# Editing a nanobody against bis(5'-nucleosyl)-tetraphosphatase

Target, bis(5'-nucleosyl)-tetraphosphatase [asymmetrical] from the DPANN group: MIHEKSCGIVVYRAAGEQRLYLLLHYEEGHWDFTKGHVEKNESESQTALREAQEETGLEDLELRSNFHEHLEYKYVRNNQKCHKDVFFFIGKTKTENIQLSDEHIGYLWLPYAKARERLTFENAKEILDKADQFLSNKRK

Starting nanobody, numbered sequentially rather than by an antibody scheme: QVQLVESGGGLVQPRGSLRLSCAASGFTFRRYIMSWYRQAPGKEREMVSTIIAGGDNTNYSDSVKGRFTISRDNAKNTVYLHMNSLKPEDTAVYYCNAFHAKRNPWGQGTQVTVSS

Predicted starting complex, target first:
Amino acid sequence: MIHEKSCGIVVYRAAGEQRLYLLLHYEEGHWDFTKGHVEKNESESQTALREAQEETGLEDLELRSNFHEHLEYKYVRNNQKCHKDVFFFIGKTKTENIQLSDEHIGYLWLPYAKARERLTFENAKEILDKADQFLSNKRK
Amino acid sequence: QVQLVESGGGLVQPRGSLRLSCAASGFTFRRYIMSWYRQAPGKEREMVSTIIAGGDNTNYSDSVKGRFTISRDNAKNTVYLHMNSLKPEDTAVYYCNAFHAKRNPWGQGTQVTVSS
Repeated sequence: MIHEKSCGIVVYRAAGEQRLYLLLHYEEGHWDFTKGHVEKNESESQTALREAQEETGLEDLELRSNFHEHLEYKYVRNNQKCHKDVFFFIGKTKTENIQLSDEHIGYLWLPYAKARERLTFENAKEILDKADQFLSNKRK
Repeated sequence: QVQLVESGGGLVQPRGSLRLSCAASGFTFRRYIMSWYRQAPGKEREMVSTIIAGGDNTNYSDSVKGRFTISRDNAKNTVYLHMNSLKPEDTAVYYCNAFHAKRNPWGQGTQVTVSS
């Protein structure tokens, strides 16, 4: 069993009174948040910021306090069993234009309900639910 | 002219305590992840602790959990490392690090020596 650890960010921006979430369209066909593998000598937050900047070009992300959520799942790749843990932060940007990496074929800014519909995986929808509840309850 | 200036290092007895400070200037402090790293002679630099803007979401290496506490004061642009129950293996140069976007500045380091 190979163990993998990734960190990502639920990225949002304000558009007037509306909150919009960033979803990335991965080349493999699914819609998900920005995330990537932890590298040697990195913290989870450093990983999350680095991957988000690499995948989106965003340089103004501000990570929000008091949000740290976890999902895990198992899969098979190249005939090897893998166990993956993914940790999520929330980050705010004022930037609308996204500069995608080679791993992504598109992106969308969507309000909560539409973003939830668009996300491919149920565990990602659960992360979005927690993020939206957090942001709605704290008014920032 | 980004600056990170560590202070508070020194010689301390085993089981003693020490507080390191890192004063930051030249960037938007609240956006940066602040970290302490350390490097003992002959070893690679290693992460000790990390903290994000609000003072939550702290990480600690296993070797320091329960003994060290990281904190930050965004009004003073300062990050702290409170070190308790110090051991000889904590002897190292401690570096302040800031990270955001493609920027990853480091301080010059402060020596911590736990008596041999």

The site on the target comprises a helix running from Glu44 to Gln53, the loop residues Asn41 to Ser43 before it, a stretch from Glu59 to His68, and Phe89 on a strand. Every structure and outcome here is computed, and nothing is measured in a laboratory.

## Round 1: Ala53Trp

Relative to the running best, the starting nanobody, Ala53Trp probably binds better. Neither side chain at this CDR2 position holds a steady contact with the target, so the contacts do not explain the gain. Trp53 is carried forward.

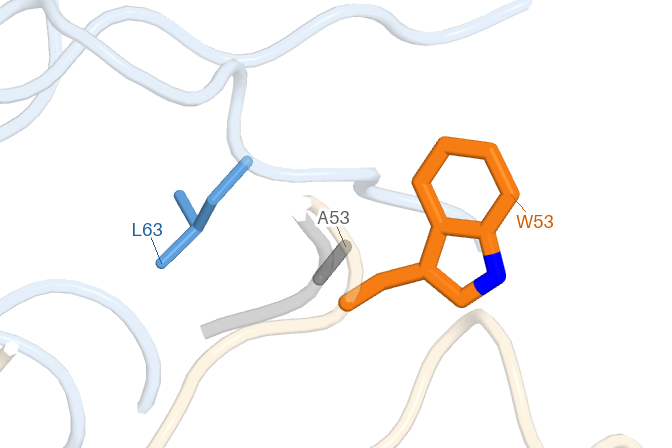
Ala53Trp near target Leu63, with the old side chain gray, the new one orange and target residues blue. In every panel, a dashed line is a polar contact in that particular model; a bond that most other predictions lack is treated as absent in the text.

## Round 2: Arg30Asn and His100Thr

The binder bearing Arg30Asn and His100Thr is predicted to engage the target far less tightly than the running best does. In CDR1, Arg30 forms a salt bridge with target Glu62, which the short, neutral Asn only grazes. In CDR3, His100 lies against target Leu49, Glu59 and Asp60 and hydrogen-bonds to the Leu61 backbone, whereas Thr merely brushes Leu49. Either loss could be responsible, and both edits are dropped.

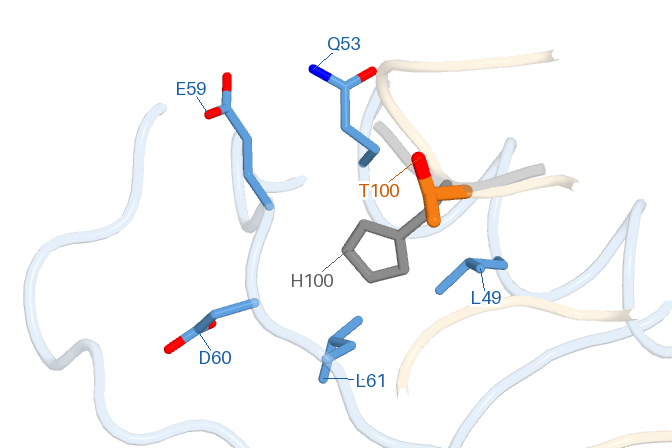
His100Thr with target Leu49, Glu59, Asp60 and Leu61.

## Round 3: Arg31Ile and Ala101Gly

Relative to the running best, Arg31Ile with Ala101Gly seems, in the model, to favor complex formation. In CDR1, Ile31 still rests against target Glu62 but gives up arginine's salt bridge to it and contact with Asp60. In CDR3, Gly101 loses alanine's contact with target Glu59 and backbone hydrogen bond to Gln53. Framework Met47 gains contact with target Ser43, perhaps reflecting a better overall fit. Both edits are kept, though neither can be credited alone.

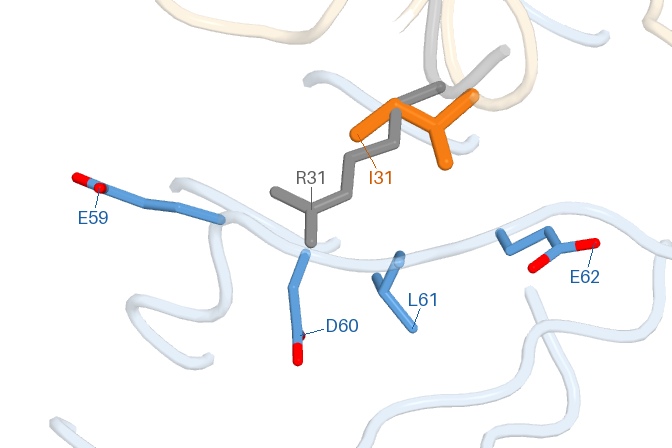
Arg31Ile beside target residues Glu59 to Glu62.

## Round 4: Asn57Val

For the Asn57Val variant, we'd expect binding on par with the running best's. This CDR2 position loses its contact with target Phe89, but neighboring Thr58 picks it up and also hydrogen-bonds to target Ser45, which may compensate. Asn57 stays.

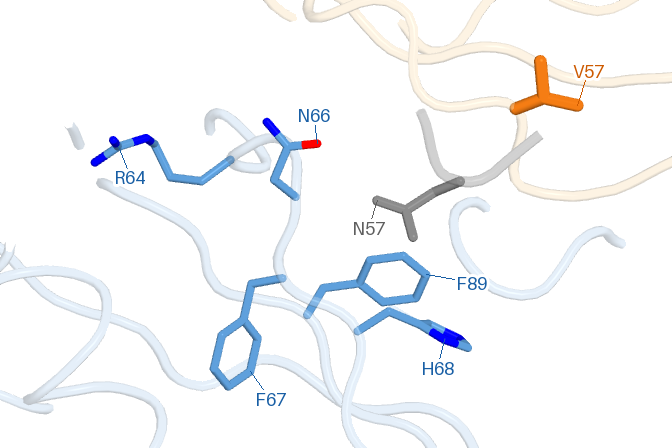
Asn57Val with target Asn66, His68 and Phe89.

## Round 5: Ile33Phe and Asn57Arg

Relative to the running best, Ile33Phe with Asn57Arg probably binds much worse. Ile33 in CDR1 nestles against Ser45, Gln46 and Leu49 of the target helix, and Asn57 meets target Phe89. Both replacements are larger and may crowd the interface, but the variant cannot be placed reliably on the target. Neither is kept.

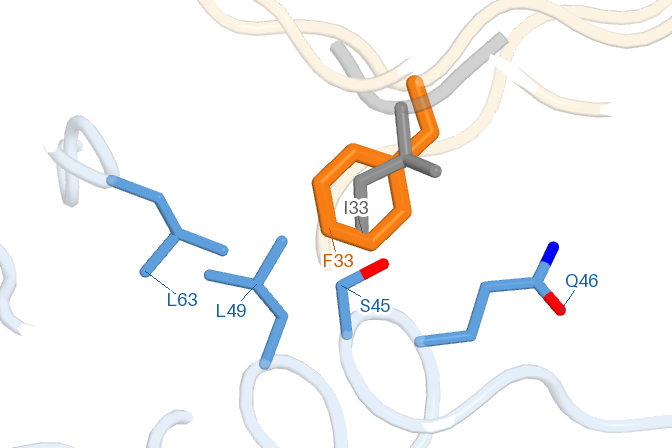
Ile33Phe with target Ser45, Gln46, Leu49 and Leu63.

## Round 6: Ser35Tyr and Asp56Leu

The binder bearing Ser35Tyr and Asp56Leu is modelled as engaging the target far less tightly than the running best does. Ser35 in CDR1 hydrogen-bonds to target Gln46, and Asp56 in CDR2 to the backbone of target Asn66. Tyrosine may not fit, and leucine's side chain cannot hydrogen-bond. No dependable complex emerges, and both are discarded.

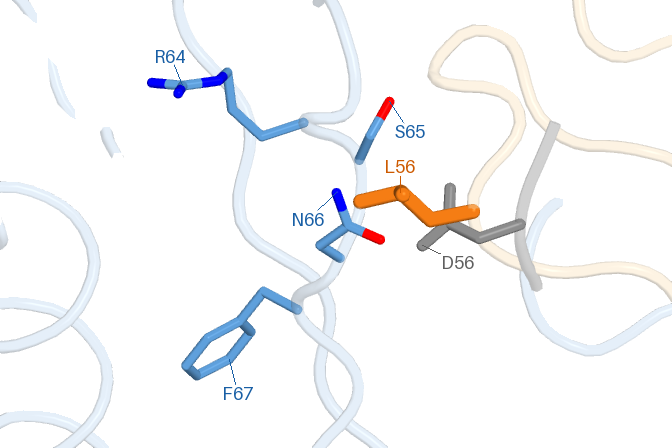
Asp56Leu, laid onto the earlier design's pose, beside target residues Arg64 to Phe67.

## Round 7: Asp56Pro and Gly101Val

Relative to the running best, Asp56Pro with Gly101Val seems, by prediction, to strongly disfavor complex formation. Pro56 still touches target Asn66 but loses the hydrogen bond and the contact with Ser65. Val101 adds contact with target Gln53 and Glu59, yet binder Asn57, Asn59 and Phe99 each lose a partner, suggesting a shifted fit. Neither edit is retained.

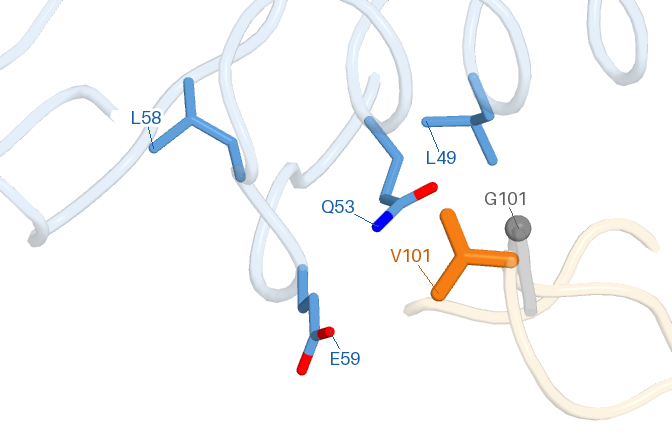
Gly101Val with target Leu49, Gln53 and Glu59.

## Round 8: Phe99Leu

For the Phe99Leu variant, we'd expect binding to be much weaker than the running best's. Phe99 in CDR3 lies across Gln46 and Arg50 of the target helix, while the leucine variant finds no convincing placement. Because this edit comes alone, it suggests that being hydrophobic is not enough here and that the broad, flat ring matters. Phe99 stays.

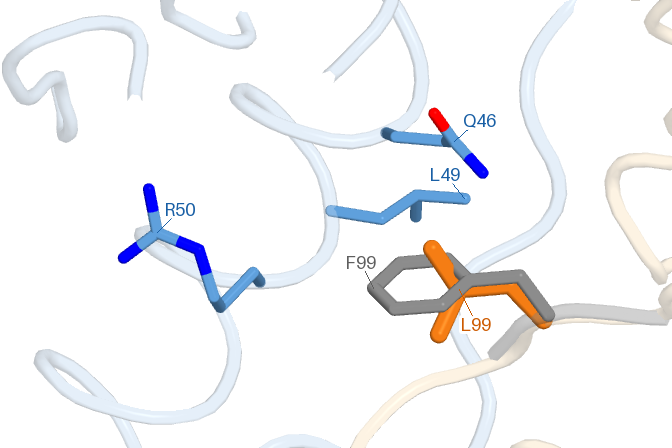
Phe99Leu with target Gln46, Leu49 and Arg50.

## Round 9: Ile33Phe and Asp56Tyr

Relative to the running best, Ile33Phe with Asp56Tyr probably binds much worse. Aromatic rings replace both the isoleucine against the target helix and the aspartate bonded to the target Asn66 backbone, and the binder's position becomes uncertain. Phe33 has now accompanied a steep drop twice, though never alone. Both edits are dropped.

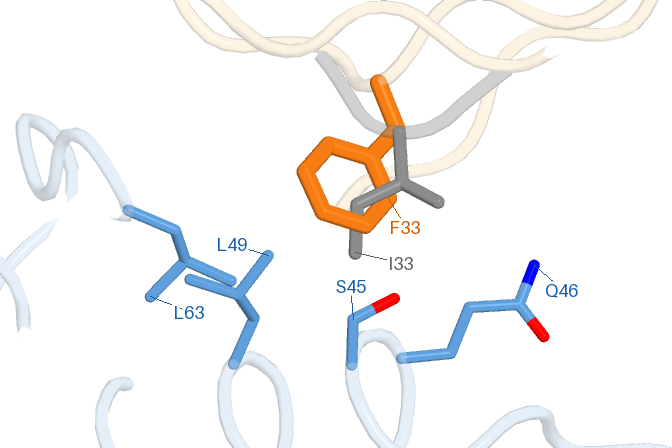
Ile33Phe facing target Ser45, Gln46, Leu49 and Leu63.

## Round 10: Arg30Phe and Gly101Asp

The binder bearing Arg30Phe and Gly101Asp is predicted to engage the target far less tightly than the running best does. Phe30 cannot replace the salt bridge to target Glu62. Asp101 puts negative charge where glycine skims target Gln53, near the acidic Glu59. With no trustworthy complex to inspect, both explanations remain tentative, and neither edit is kept.

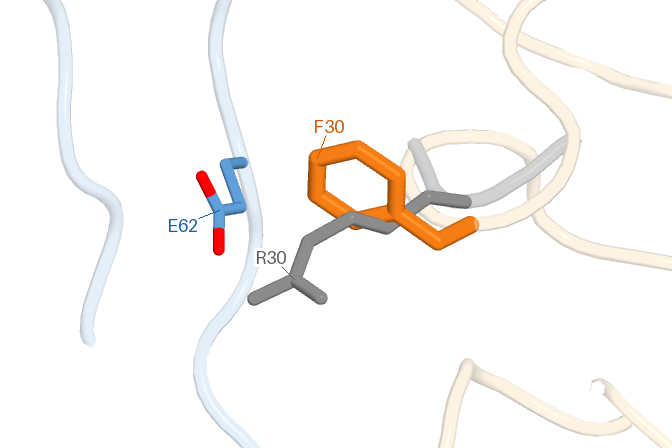
Arg30Phe beside target Glu62.

## Round 11: Ser35Gly

Relative to the running best, Ser35Gly seems, in the model, to favor complex formation. Serine's hydrogen bond to target Gln46 disappears, and glycine makes no lasting contact. The contacts do not account for the gain, though the extra room may let Gln46 settle more comfortably. Gly35 is carried forward.

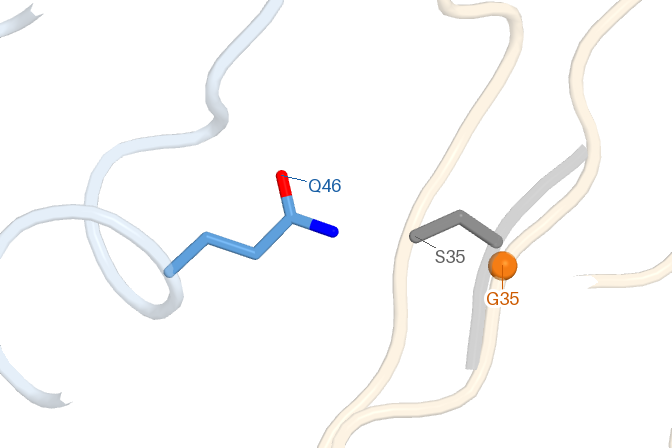
Ser35Gly beside target Gln46.

## Round 12: Ile31Arg and Trp53Val

For the variant with Ile31Arg and Trp53Val, we'd expect binding to be weaker than the running best's. Arg31 restores its salt bridge to target Glu62, binder Lys102 gains one to Glu59, and Val53 grazes target Leu63. Meanwhile, binder His100 loses contact with target Asp60, and Arg103 loses its hydrogen bond to the Glu59 backbone. Added salt bridges thus need not improve a prediction, although losing the tryptophan could explain the decline. Ile31 and Trp53 stay.

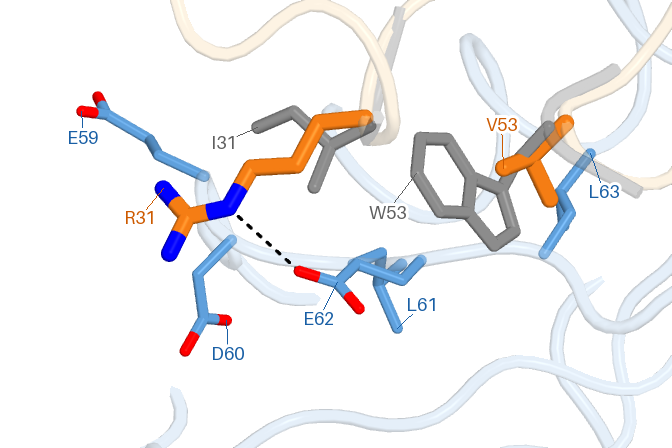
Ile31Arg and Trp53Val with target residues Glu59 to Leu63.

## Round 13: Asp56Thr and Phe99Tyr

Relative to the running best, Asp56Thr with Phe99Tyr probably binds much worse. Here Asp56 contacts target Ser65 and Asn66, and Phe99 contacts target Gln46 and Leu49. Threonine removes a charge, while tyrosine adds a hydroxyl that may be hard to accommodate against the helix. The variant has no well-defined placement and is set aside.

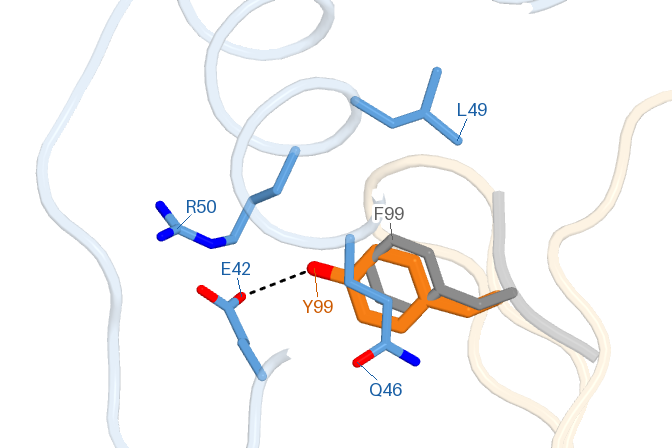
Phe99Tyr with target Glu42, Gln46, Leu49 and Arg50.

## Round 14: His100Met

The binder bearing His100Met is modelled as engaging the target far less tightly than the running best does. Methionine keeps contact with target Glu59 and Asp60, and its backbone bonds to Gln53. However, it loses Leu49 and Leu61, including histidine's hydrogen bond to the Leu61 backbone, and binder Arg103 lets go of the Glu59 backbone. A polar side chain that can bond to this loop's backbone appears valuable, so His100 stays.

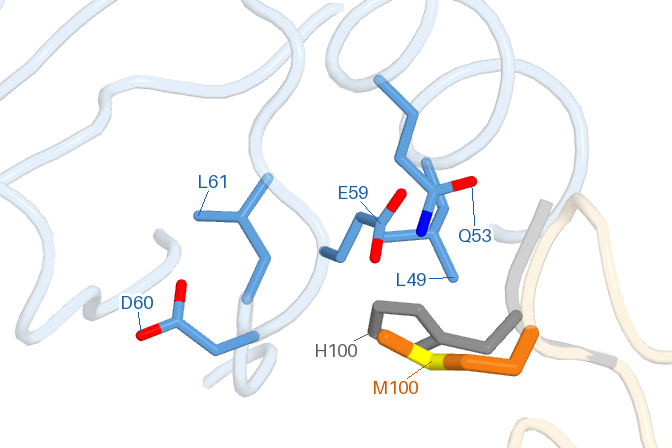
His100Met with target Leu49, Gln53 and Glu59 to Leu61.

## Round 15: Ile33Val and His100Asn

Relative to the running best, Ile33Val with His100Asn seems, by prediction, to favor complex formation. The smaller Val33 keeps target Ser45 and Leu49 but releases Gln46 and Leu63. Asn100 touches less than histidine, yet still hydrogen-bonds to the loop backbone, now at target Glu59.

Binder Lys102 and Arg103 lose hydrogen bonds, while Ile31 gains target Asp60 and Leu61, and Thr50 gains Gln46. The smaller side chains may let these neighbors sit closer. Both edits are carried forward, with the credit undivided.

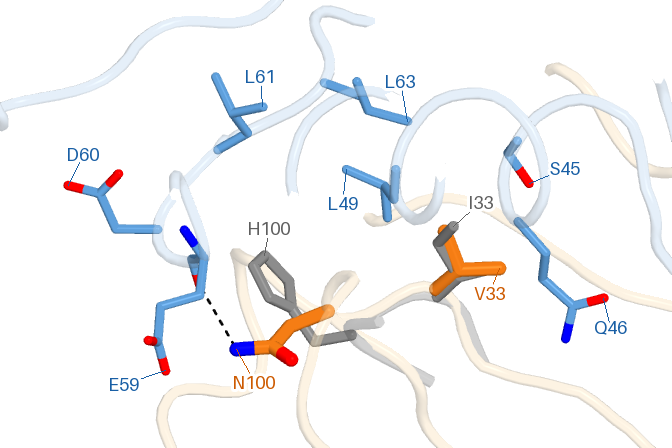
Ile33Val and His100Asn with target Ser45, Gln46, Leu49 and Glu59 to Leu61.

## Round 16: Gly101Phe and Arg103Tyr

For the variant with Gly101Phe and Arg103Tyr, we'd expect binding to be much weaker than the running best's. Phe101 presses against target Gln53 and makes a backbone hydrogen bond to it, while Tyr103 in CDR3 loses arginine's faint contact with target Glu59. Binder Val33 loses contact with target Leu49, Asn97 its hydrogen bond to Gln46, and Asn100 its packing against Glu59. Bulk at 101 may wedge the surfaces apart. Both edits are dropped.

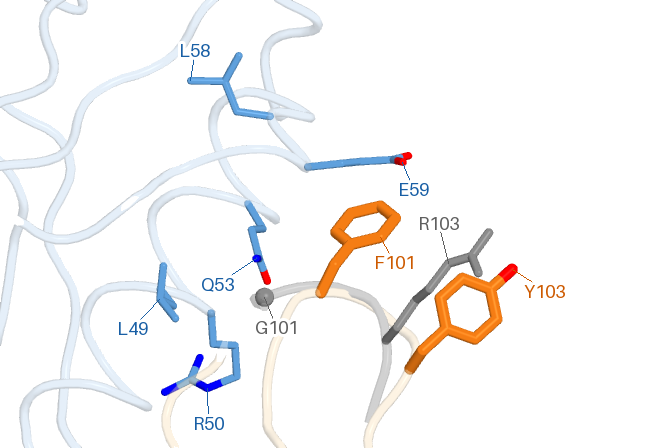
Gly101Phe and Arg103Tyr with target Leu49, Arg50, Gln53 and Glu59.

## Round 17: Ile52Tyr and Phe99Ser

Relative to the running best, Ile52Tyr with Phe99Ser probably binds much worse. Ile52 in CDR2 makes a hydrophobic contact with target Leu63, and Phe99 covers target Gln46, Leu49 and Arg50. The variant cannot be positioned with any certainty. Given Phe99Leu, losing the ring could suffice, so we learn little about Tyr52. Neither edit is kept.

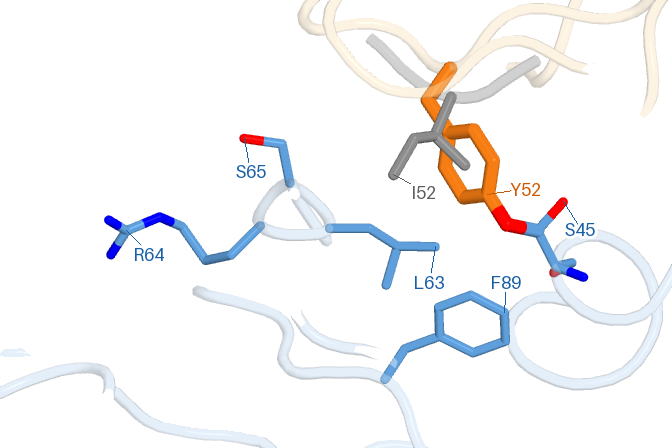
Ile52Tyr with target Ser45, Leu63 and Phe89.

## Round 18: Arg30Gln and Asn100Val

The binder bearing Arg30Gln and Asn100Val is predicted to engage the target far less tightly than the running best does. Gln30 still touches target Glu62 but cannot form a salt bridge. Val100 only skims target Gln53 and Glu59 and loses the hydrogen bond to the Glu59 backbone. Either polar loss could explain the drop, and both edits are discarded.

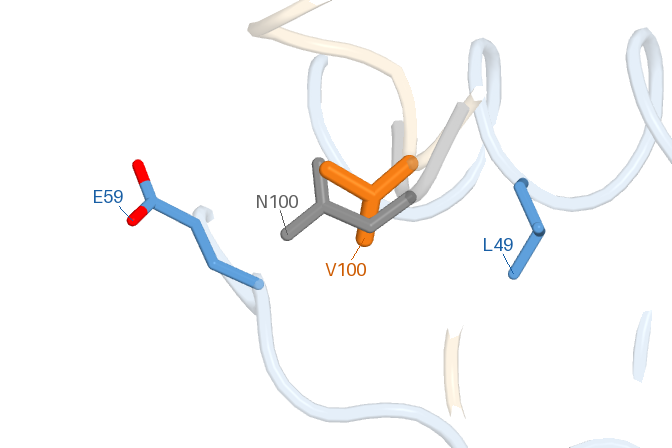
Asn100Val with target Leu49 and Glu59.

## What this target wants from a binder

The best design overall, from round 15, carries Arg31Ile, Ile33Val, Ser35Gly, Ala53Trp, His100Asn and Ala101Gly, and is predicted to bind far better than the starting nanobody.

Final sequence: QVQLVESGGGLVQPRGSLRLSCAASGFTFRIYVMGWYRQAPGKEREMVSTIIWGGDNTNYSDSVKGRFTISRDNAKNTVYLHMNSLKPEDTAVYYCNAFNGKRNPWGQGTQVTVSS

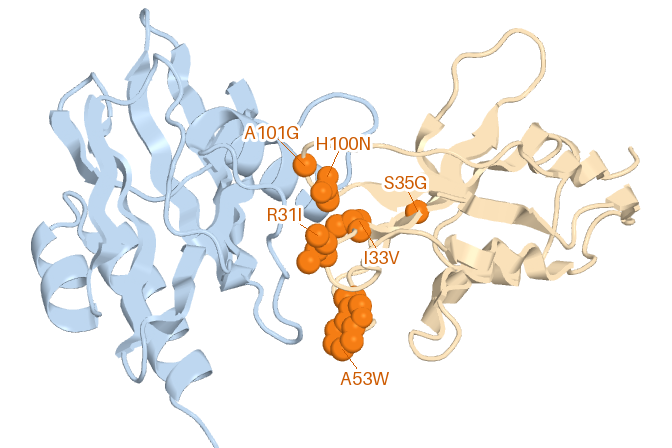
The final complex, with the target pale blue, the binder pale orange and side chains that differ from the start as orange spheres.

Against the target helix, the predictions favor Phe99 lying over Gln46, Leu49 and Arg50, with compact binder residues nearby: Val33, Gly35 and Gly101. Along the acidic loop, they favor Arg30 paired with target Glu62, Ile31 against Asp60 to Glu62, and Asn or His at 100 to hydrogen-bond with the target backbone.

In CDR2, Ile52 meets target Leu63 and Asp56 bonds to the Asn66 backbone. Position 57 tolerates valine, and Trp53 is favored without an evident contact. Binder Tyr37, Arg45 and Met47 hold the backbone of target Asn41, and Tyr37 and Asn97 bond to Gln46, though these residues are never varied.

The predictions argue most directly against leucine at 99 and methionine at 100. On the weaker evidence of paired edits, they also favor keeping the charges at 30 and 56 and avoiding aromatic bulk at 33, 35 and 101.